User: The target is an antibiotic biosynthesis monooxygenase from Variovorax.

Target sequence: MPPSLKSLGSAESALRANHHVIVVKLPIKAGCEDFFLARMAPVVEASQIEPGVLIYQLHRGTEDASEFVTYGLFTDHNAFEQHLNSAHVSNWLAGSSAWLAAPMVVSHYALHDAA

Starting antibody Fv, with heavy (HC) and light (LC) chains each numbered sequentially: VH: QVQLVQSGAEVKKPGSSVKVSCKASGYTFTSYYIHWVRQAPGQGLEWIGYIDPSDGDTEYNQKFKDKATITADESTNTAYMELSSLRSEDTAVYYCARRISFHDYWGQGTLVTVSS VL: DIQMTQSPSTLSASVGDRVTITCSASSSVGVLHWYQQKPGKAPKLLIYTNFSPESGVPARFSGSGSGTEFTLTISSLQPDDFATYYCHQSLNNLWTFGQGTKVEVK

Modelled complex:
Amino acid sequence: MPPSLKSLGSAESALRANHHVIVVKLPIKAGCEDFFLARMAPVVEASQIEPGVLIYQLHRGTEDASEFVTYGLFTDHNAFEQHLNSAHVSNWLAGSSAWLAAPMVVSHYALHDAA
Amino acid sequence: QVQLVQSGAEVKKPGSSVKVSCKASGYTFTSYYIHWVRQAPGQGLEWIGYIDPSDGDTEYNQKFKDKATITADESTNTAYMELSSLRSEDTAVYYCARRISFHDYWGQGTLVTVSS
Amino acid sequence: DIQMTQSPSTLSASVGDRVTITCSASSSVGVLHWYQQKPGKAPKLLIYTNFSPESGVPARFSGSGSGTEFTLTISSLQPDDFATYYCHQSLNNLWTFGQGTKVEVK
């Protein structure tokens, strides 16, 4: 009998219990949005191929076009820590005062298994 | 409600061993590494090593490679650190820790005293 | 193999002083953290590099720097701030602490 989708679903569900969602709010200085987007594009591309990064997306505010968020799904919190330590993220952070209007706000989430 | 609760203080003689426990609650034990850190009286923080509870993978500070053994038990959500061949200079407070960005979780510390 | 060197090792200061503590890494690190520790207590995270201070951390604490040179600043020292401060790096999950800076009453 081949492994069932139910069996794979159970193993995948157990792995997802460790998954770590990070949402980062990025308030951008008025007039720096295009500069920010140019600097952020290679960070998004490099982040999407990191081994512990399952999803990494940049979103722009629909009510405030100078507000952005990143949504990141990581295999665990350790993967997020190493994402921050990567050259592409750490170099971006080092220059970030040029386009950030205020400090980034980082929020952490885990899967909520609602019945 | 994340908590790391360590075993109580120990007084040991030179040459013996001690095993310190760190019981985790309030989170998925296998999702985060457990690090061990010591602090000798009046001294700074020294990293000992870590364990990945999901597969038992460990790394050690070279200084402690022949001194410490870190293990984990998923069934009890508990990490352990064993110190062997104790000497007086191993007298210290030993902490377990789990890091998350803006929220660290540290055990209360375990004082190990080695005296003859 | 990354060494973290803090300066100064001890600092005497008065309430209201601006306090600056530096941390130098032997090679480039990604992000750097700052901890506060009071006697008999576990270390407490203050600054997670380039992010806002943790909730409940007073605004007088700030961190700056990148690469190999990092600074913790207390803009106006308060009685609660007399403590020991450590920088901390976590590149490749290999933790390194600075030797500590004790801030004591003058």

All structures and outcomes here come from computed predictions, not from measurements.

For the first step, does LC p.Leu91Asp push the predicted affinity up or down?

Reply: Down, by a long way. In the starting template, LC Leu91 in CDR-L3 rests against target Asn85. With aspartate, the binder cannot be placed reliably, so there are no new contacts to read. A short, charged side chain may be a poor substitute for leucine's nonpolar bulk.

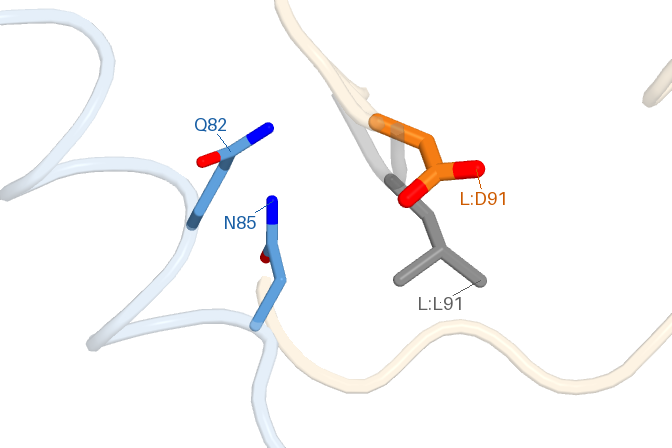
LC p.Leu91Asp near target Gln82 and Asn85, with the old side chain gray, the new one orange and target residues blue. Only one of the repeated predictions is pictured each time, with dashes for its possible hydrogen bonds; only those that persist from model to model count as bonds in the text.

User: Should LC p.Phe51Gln be considered a gain-of-binding variant?

Reply: No, it is predicted to be neutral, and the template stays. LC Phe51 in CDR-L2 lies against target Leu84, Leu93 and Met104, while glutamine finds no lasting partner. The binder shifts, losing contacts that include the salt bridge from HC Arg99 to target Glu81. New hydrogen bonds may compensate: HC Ser31 reaches target Asn78, and HC Tyr33 reaches target Asn78 and Gln82.

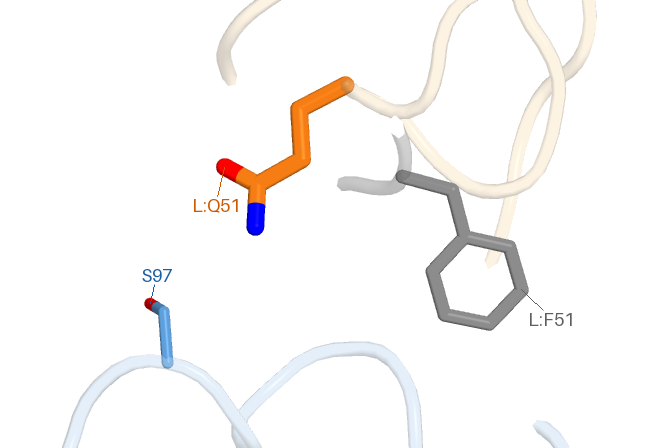
LC p.Phe51Gln near target Ser97, with the old binder overlaid on the new pose.

User: Does LC p.Tyr48Phe leave binding intact?

Reply: Yes, predicted binding is essentially untouched, and the change is not kept. Without its hydroxyl, this framework residue loses steady contact with target Leu84. Meanwhile HC Ser101 meets target Phe80, and LC Ser52 forms a backbone hydrogen bond with target Met104, perhaps balancing the loss.

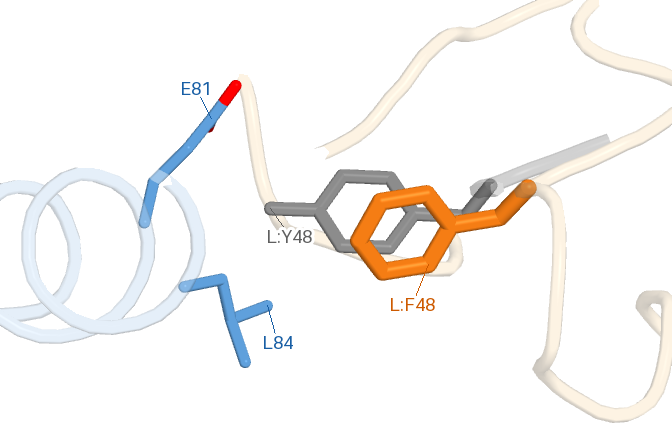
LC p.Tyr48Phe with target Glu81 and Leu84.

User: I'd welcome your opinion on whether LC p.Leu91Tyr pushes affinity up or down.

Reply: Down, according to the prediction. Leucine's contact with target Asn85 gives way to an uncertain binding arrangement. Tyrosine offers plenty of nonpolar surface, so I infer that size and shape matter here too. The template keeps leucine.

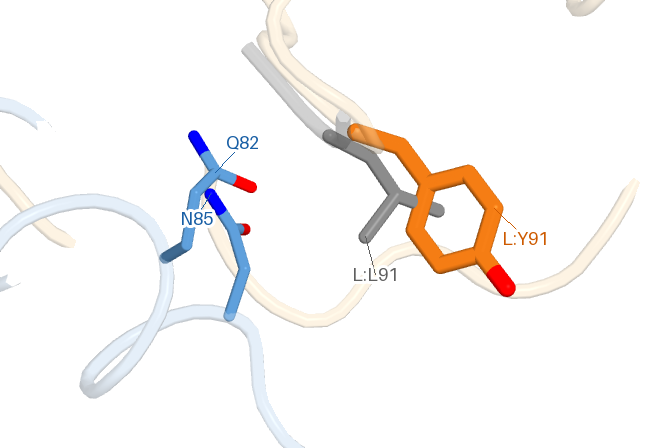
LC p.Leu91Tyr overlaid on the template's pose, beside target Gln82 and Asn85.

User: Is LC p.Leu91Gly a gain-of-binding variant?

Reply: No, it is predicted to lose binding heavily and is set aside. Glycine removes the side chain that touches target Asn85 and may loosen CDR-L3, although no dependable model of the complex emerges to support that explanation.

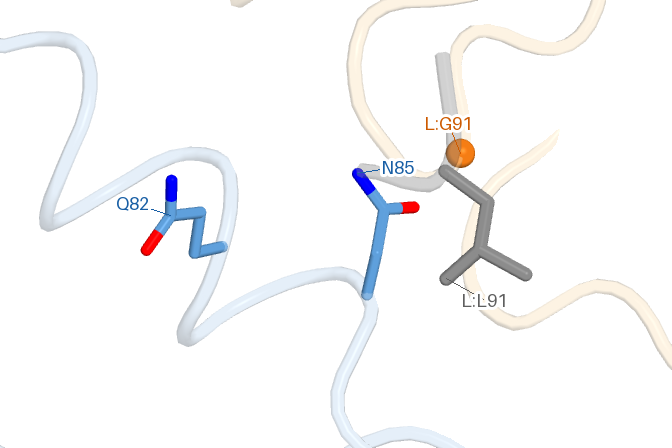
LC p.Leu91Gly with target Gln82 and Asn85.

User: Does binding survive LC p.Gly30Lys?

Reply: No, modelled binding is severely impaired, so the template stands. LC Gly30 in CDR-L1 just grazes target Leu84, Asn85 and Ser90. With lysine, the binder has no well-defined placement. There may be too little room for a long, charged side chain.

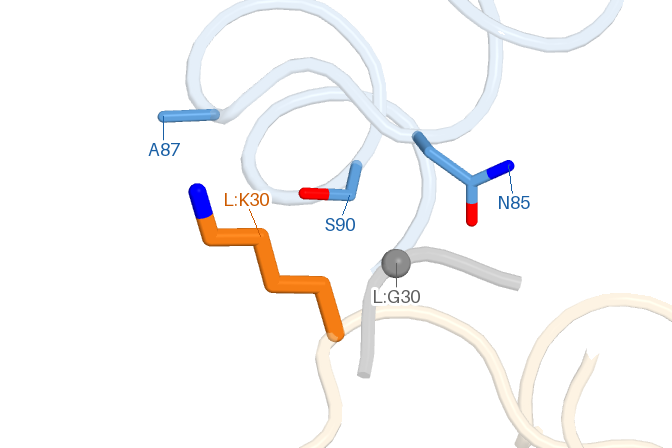
LC p.Gly30Lys with target Asn85, Ala87 and Ser90.

User: Which way does LC p.Gly30Ser move affinity?

Reply: Sharply down in the prediction, and glycine stays. Its light contacts are again replaced by an unresolved arrangement. Since small, neutral serine also fails, lysine's length and charge cannot be the whole explanation. The loop may need a backbone shape that glycine allows, or an approach too close for any side chain.

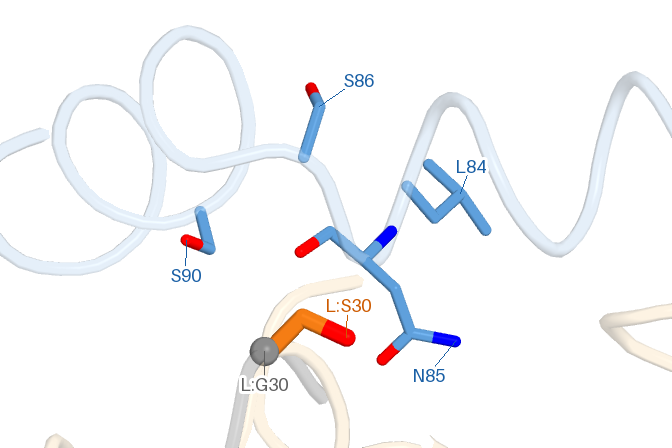
LC p.Gly30Ser overlaid on the template's pose, beside target Leu84, Asn85, Ser86 and Ser90.

User: Should LC p.Asn50Phe count as a gain-of-binding variant?

Reply: Yes, it gains predicted binding and becomes the template. LC Asn50 in CDR-L2 touches target Leu93 and hydrogen-bonds to its backbone. Phenylalanine gives up that bond but still lies against the leucine, and its own backbone bonds to that of target Met104. An aromatic ring plausibly suits this hydrophobic patch better than an amide.

The binder also shifts, which may contribute. HC Tyr33 gains hydrogen bonds to target Asn78 and Gln82, and HC Asp52 to target Asn78. Contacts lapse between HC Ile100 and target His108, LC Val31 and target Asn85, and LC Tyr48 and target Leu84.

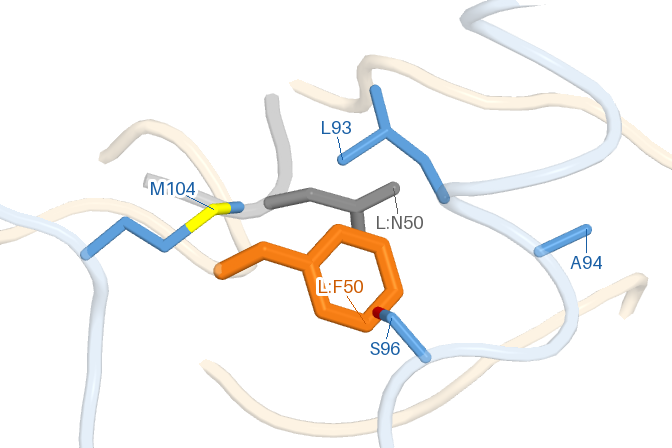
LC p.Asn50Phe with target Leu93, Ala94, Ser96 and Met104.

User: On that template, does HC p.Asp52Asn leave binding intact?

Reply: Yes, and it improves the computed binding, so it is carried forward. Both versions of this CDR-H2 residue hydrogen-bond to target Asn78. The amide is uncharged and can donate as well as accept, which may fit that neutral partner better. The HC Thr30 backbone now bonds to target Asn78 too, and LC Tyr48 returns to target Leu84.

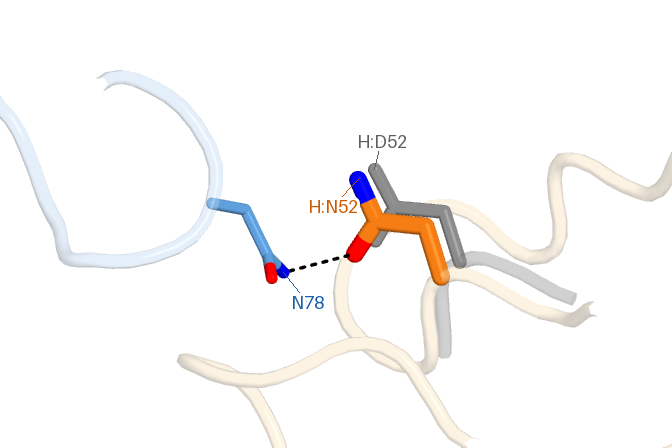
HC p.Asp52Asn with target Asn78.

User: Would you expect HC p.Ser31Leu to raise or lower affinity?

Reply: It lowers predicted affinity and is dropped. HC Ser31 in CDR-H1 hydrogen-bonds through its backbone to target Asn78, whereas leucine leans on target Asn18 instead. HC Thr30 also loses target Asn78, HC Tyr33 loses packing with target Glu81, and LC Asn93 with target Asn85. New contacts from HC Ser101 to target His77 and LC Ser66 to target Ala94 apparently do not compensate. The larger side chain may draw the loop away from its hydrogen bonds.

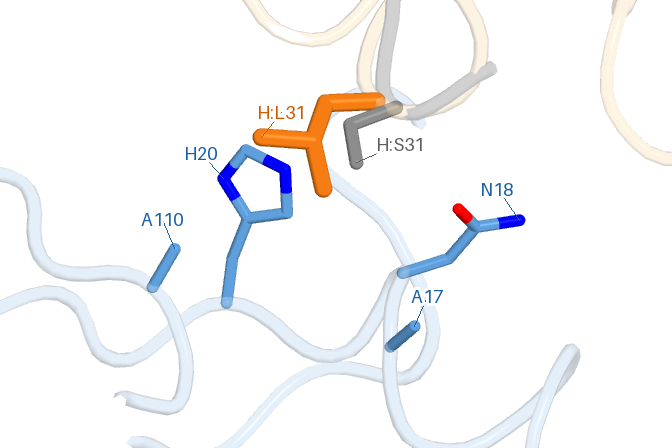
HC p.Ser31Leu near target Ala17, Asn18, His20 and Ala110, with the old binder overlaid on the new pose.

User: Does LC p.Val29Ile qualify as a gain-of-binding change?

Reply: Yes, modelled binding improves, and this step updates the template. In CDR-L1, valine only brushes target Ala94, and isoleucine brushes target Ser90 and Ala94. The clearer gains are next door: the LC Gly30 backbone now hydrogen-bonds to target Ser90, and LC Val31 settles against the same residue. The extra carbon may work indirectly, by positioning the loop against the target helix.

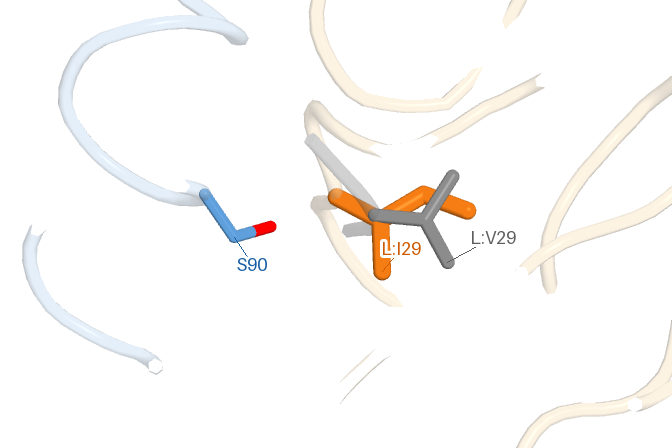
LC p.Val29Ile with target Ser90.

User: Is binding preserved with LC p.Leu91Lys?

Reply: No, predicted binding is impaired, so leucine remains. In this template, LC Leu91 only skims target Asn85, Ser86, Ala87 and Ser90. Lysine presses against target Ser90 and hydrogen-bonds to target Asn91, while HC Ser31 picks up target Asn18 and LC Val31 meets target Leu84. However, LC Gly30 and LC Val31 lose their hold on target Ser90. Given the other substitutions here, leucine's value may lie in fitting beside CDR-L1 without disturbing it.

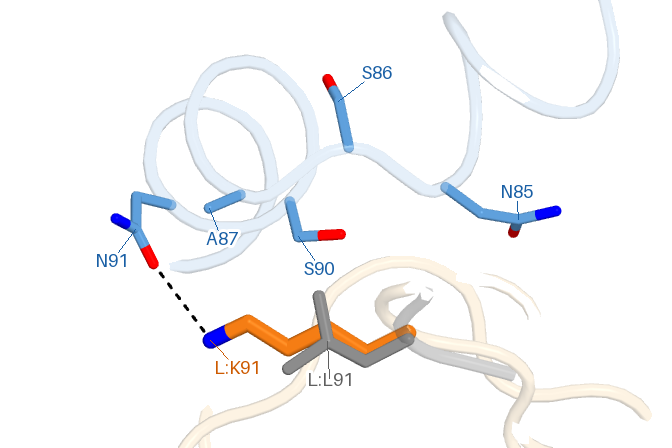
LC p.Leu91Lys with target Asn85, Ser86, Ala87, Ser90 and Asn91.

User: Does HC p.Thr30Lys push affinity up or down?

Reply: Neither direction, it seems from the prediction, and the template keeps threonine. Either residue at this CDR-H1 position bonds to target Asn78 through its backbone, which probably explains why the swap matters little.

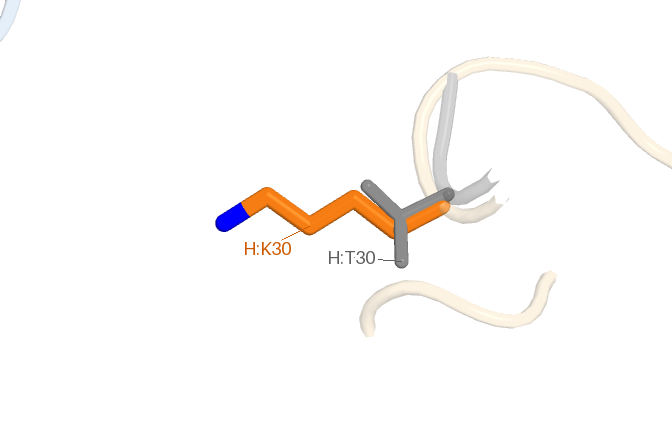
HC p.Thr30Lys, with no target residue near enough to draw.

User: Should HC p.Tyr32Ser be considered a gain-of-binding variant?

Reply: No, its computed effect is neutral, and it is not adopted. This CDR-H1 residue retains its backbone hydrogen bond to target Asn78 but loses its packing against target His77. HC Ile100 takes up contact with that histidine, possibly covering for the missing ring.

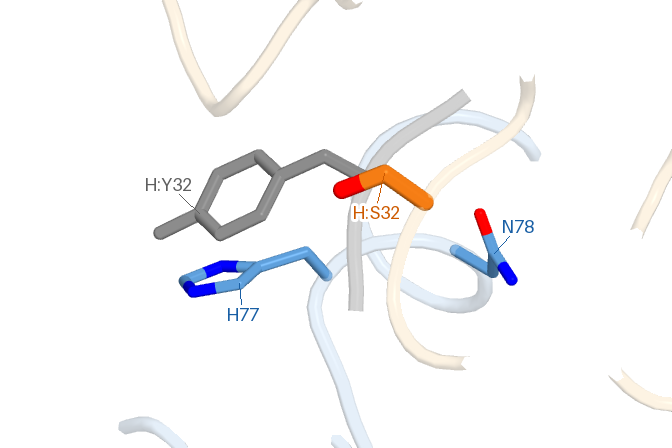
HC p.Tyr32Ser with target His77 and Asn78.

User: Does LC p.Asn93Leu leave binding intact?

Reply: No, it is expected to impair binding and is left out. LC Asn93 in CDR-L3 hydrogen-bonds to target Asn85. Leucine lies against target Glu81 and Asn85, but its side chain cannot supply that bond. HC Thr30 and HC Tyr32 also lose their backbone bonds to target Asn78, although HC Ile100 gains contact with target His77. On this polar surface, packing seems a poor trade for hydrogen bonding.

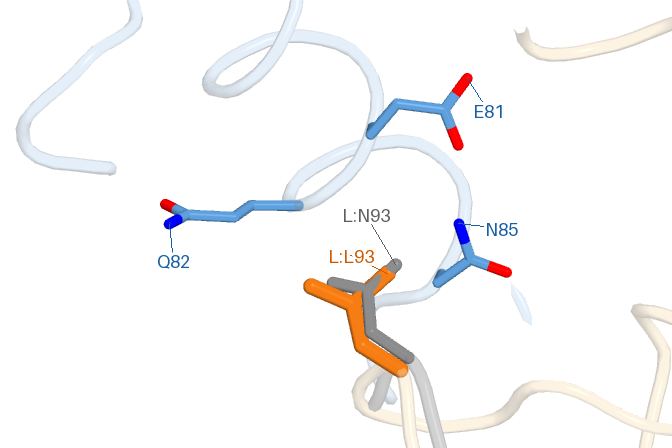
LC p.Asn93Leu with target Glu81, Gln82 and Asn85.

User: Which design is best overall?

Reply: The one combining LC p.Asn50Phe, HC p.Asp52Asn and LC p.Val29Ile. It is predicted to bind far better than the start, with a confidently modelled interface.

Its sequence: VH: QVQLVQSGAEVKKPGSSVKVSCKASGYTFTSYYIHWVRQAPGQGLEWIGYINPSDGDTEYNQKFKDKATITADESTNTAYMELSSLRSEDTAVYYCARRISFHDYWGQGTLVTVSS VL: DIQMTQSPSTLSASVGDRVTITCSASSSIGVLHWYQQKPGKAPKLLIYTFFSPESGVPARFSGSGSGTEFTLTISSLQPDDFATYYCHQSLNNLWTFGQGTKVEVK

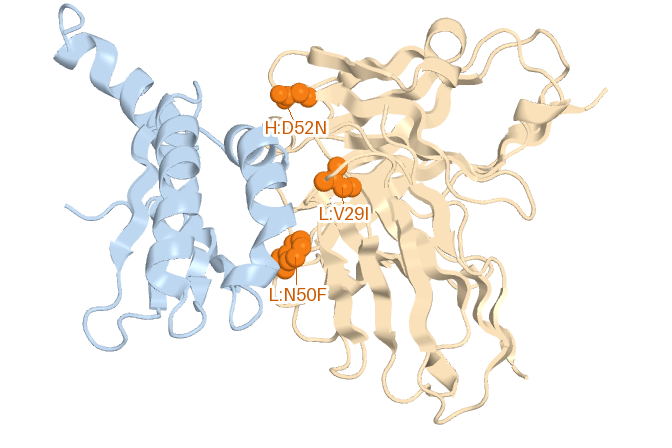
The whole final complex, with the target pale blue, the binder pale orange and side chains that differ from the start as orange spheres.

User: What does this target want from a binder?

Reply: The predictions favor aromatic side chains over its hydrophobic patch. LC Phe50, LC Phe51, LC Tyr48 and HC Phe102 together cover target Phe80, Leu84, Leu93, Met104 and Val106. The evidence is best for LC Phe50, since glutamine at LC 51 and phenylalanine at LC 48 are neutral in the starting design and HC Phe102 is untested.

On the polar surface, they favor neutral hydrogen-bonding partners: HC Asn52 and the backbone of HC 30 to 33 for target Asn78, HC Tyr33 for target Gln82, and LC Ser90, LC Asn93 and the LC Asn92 backbone for target Asn85. HC Arg99 and HC Ser101 engage target Glu81. Near target Ser90, they favor a closely fitted CDR-L1, with isoleucine at LC 29 and glycine at LC 30, along with leucine at LC 91 in CDR-L3.

Lysine at HC 30 and serine at HC 32 are tolerated without benefit. The predictions argue against adding a side chain at LC 30, replacing LC Leu91, or putting leucine at HC 31 or LC 93. New contacts appear to be a poor bargain when they cost the backbone hydrogen bonds to target Asn78 or Ser90.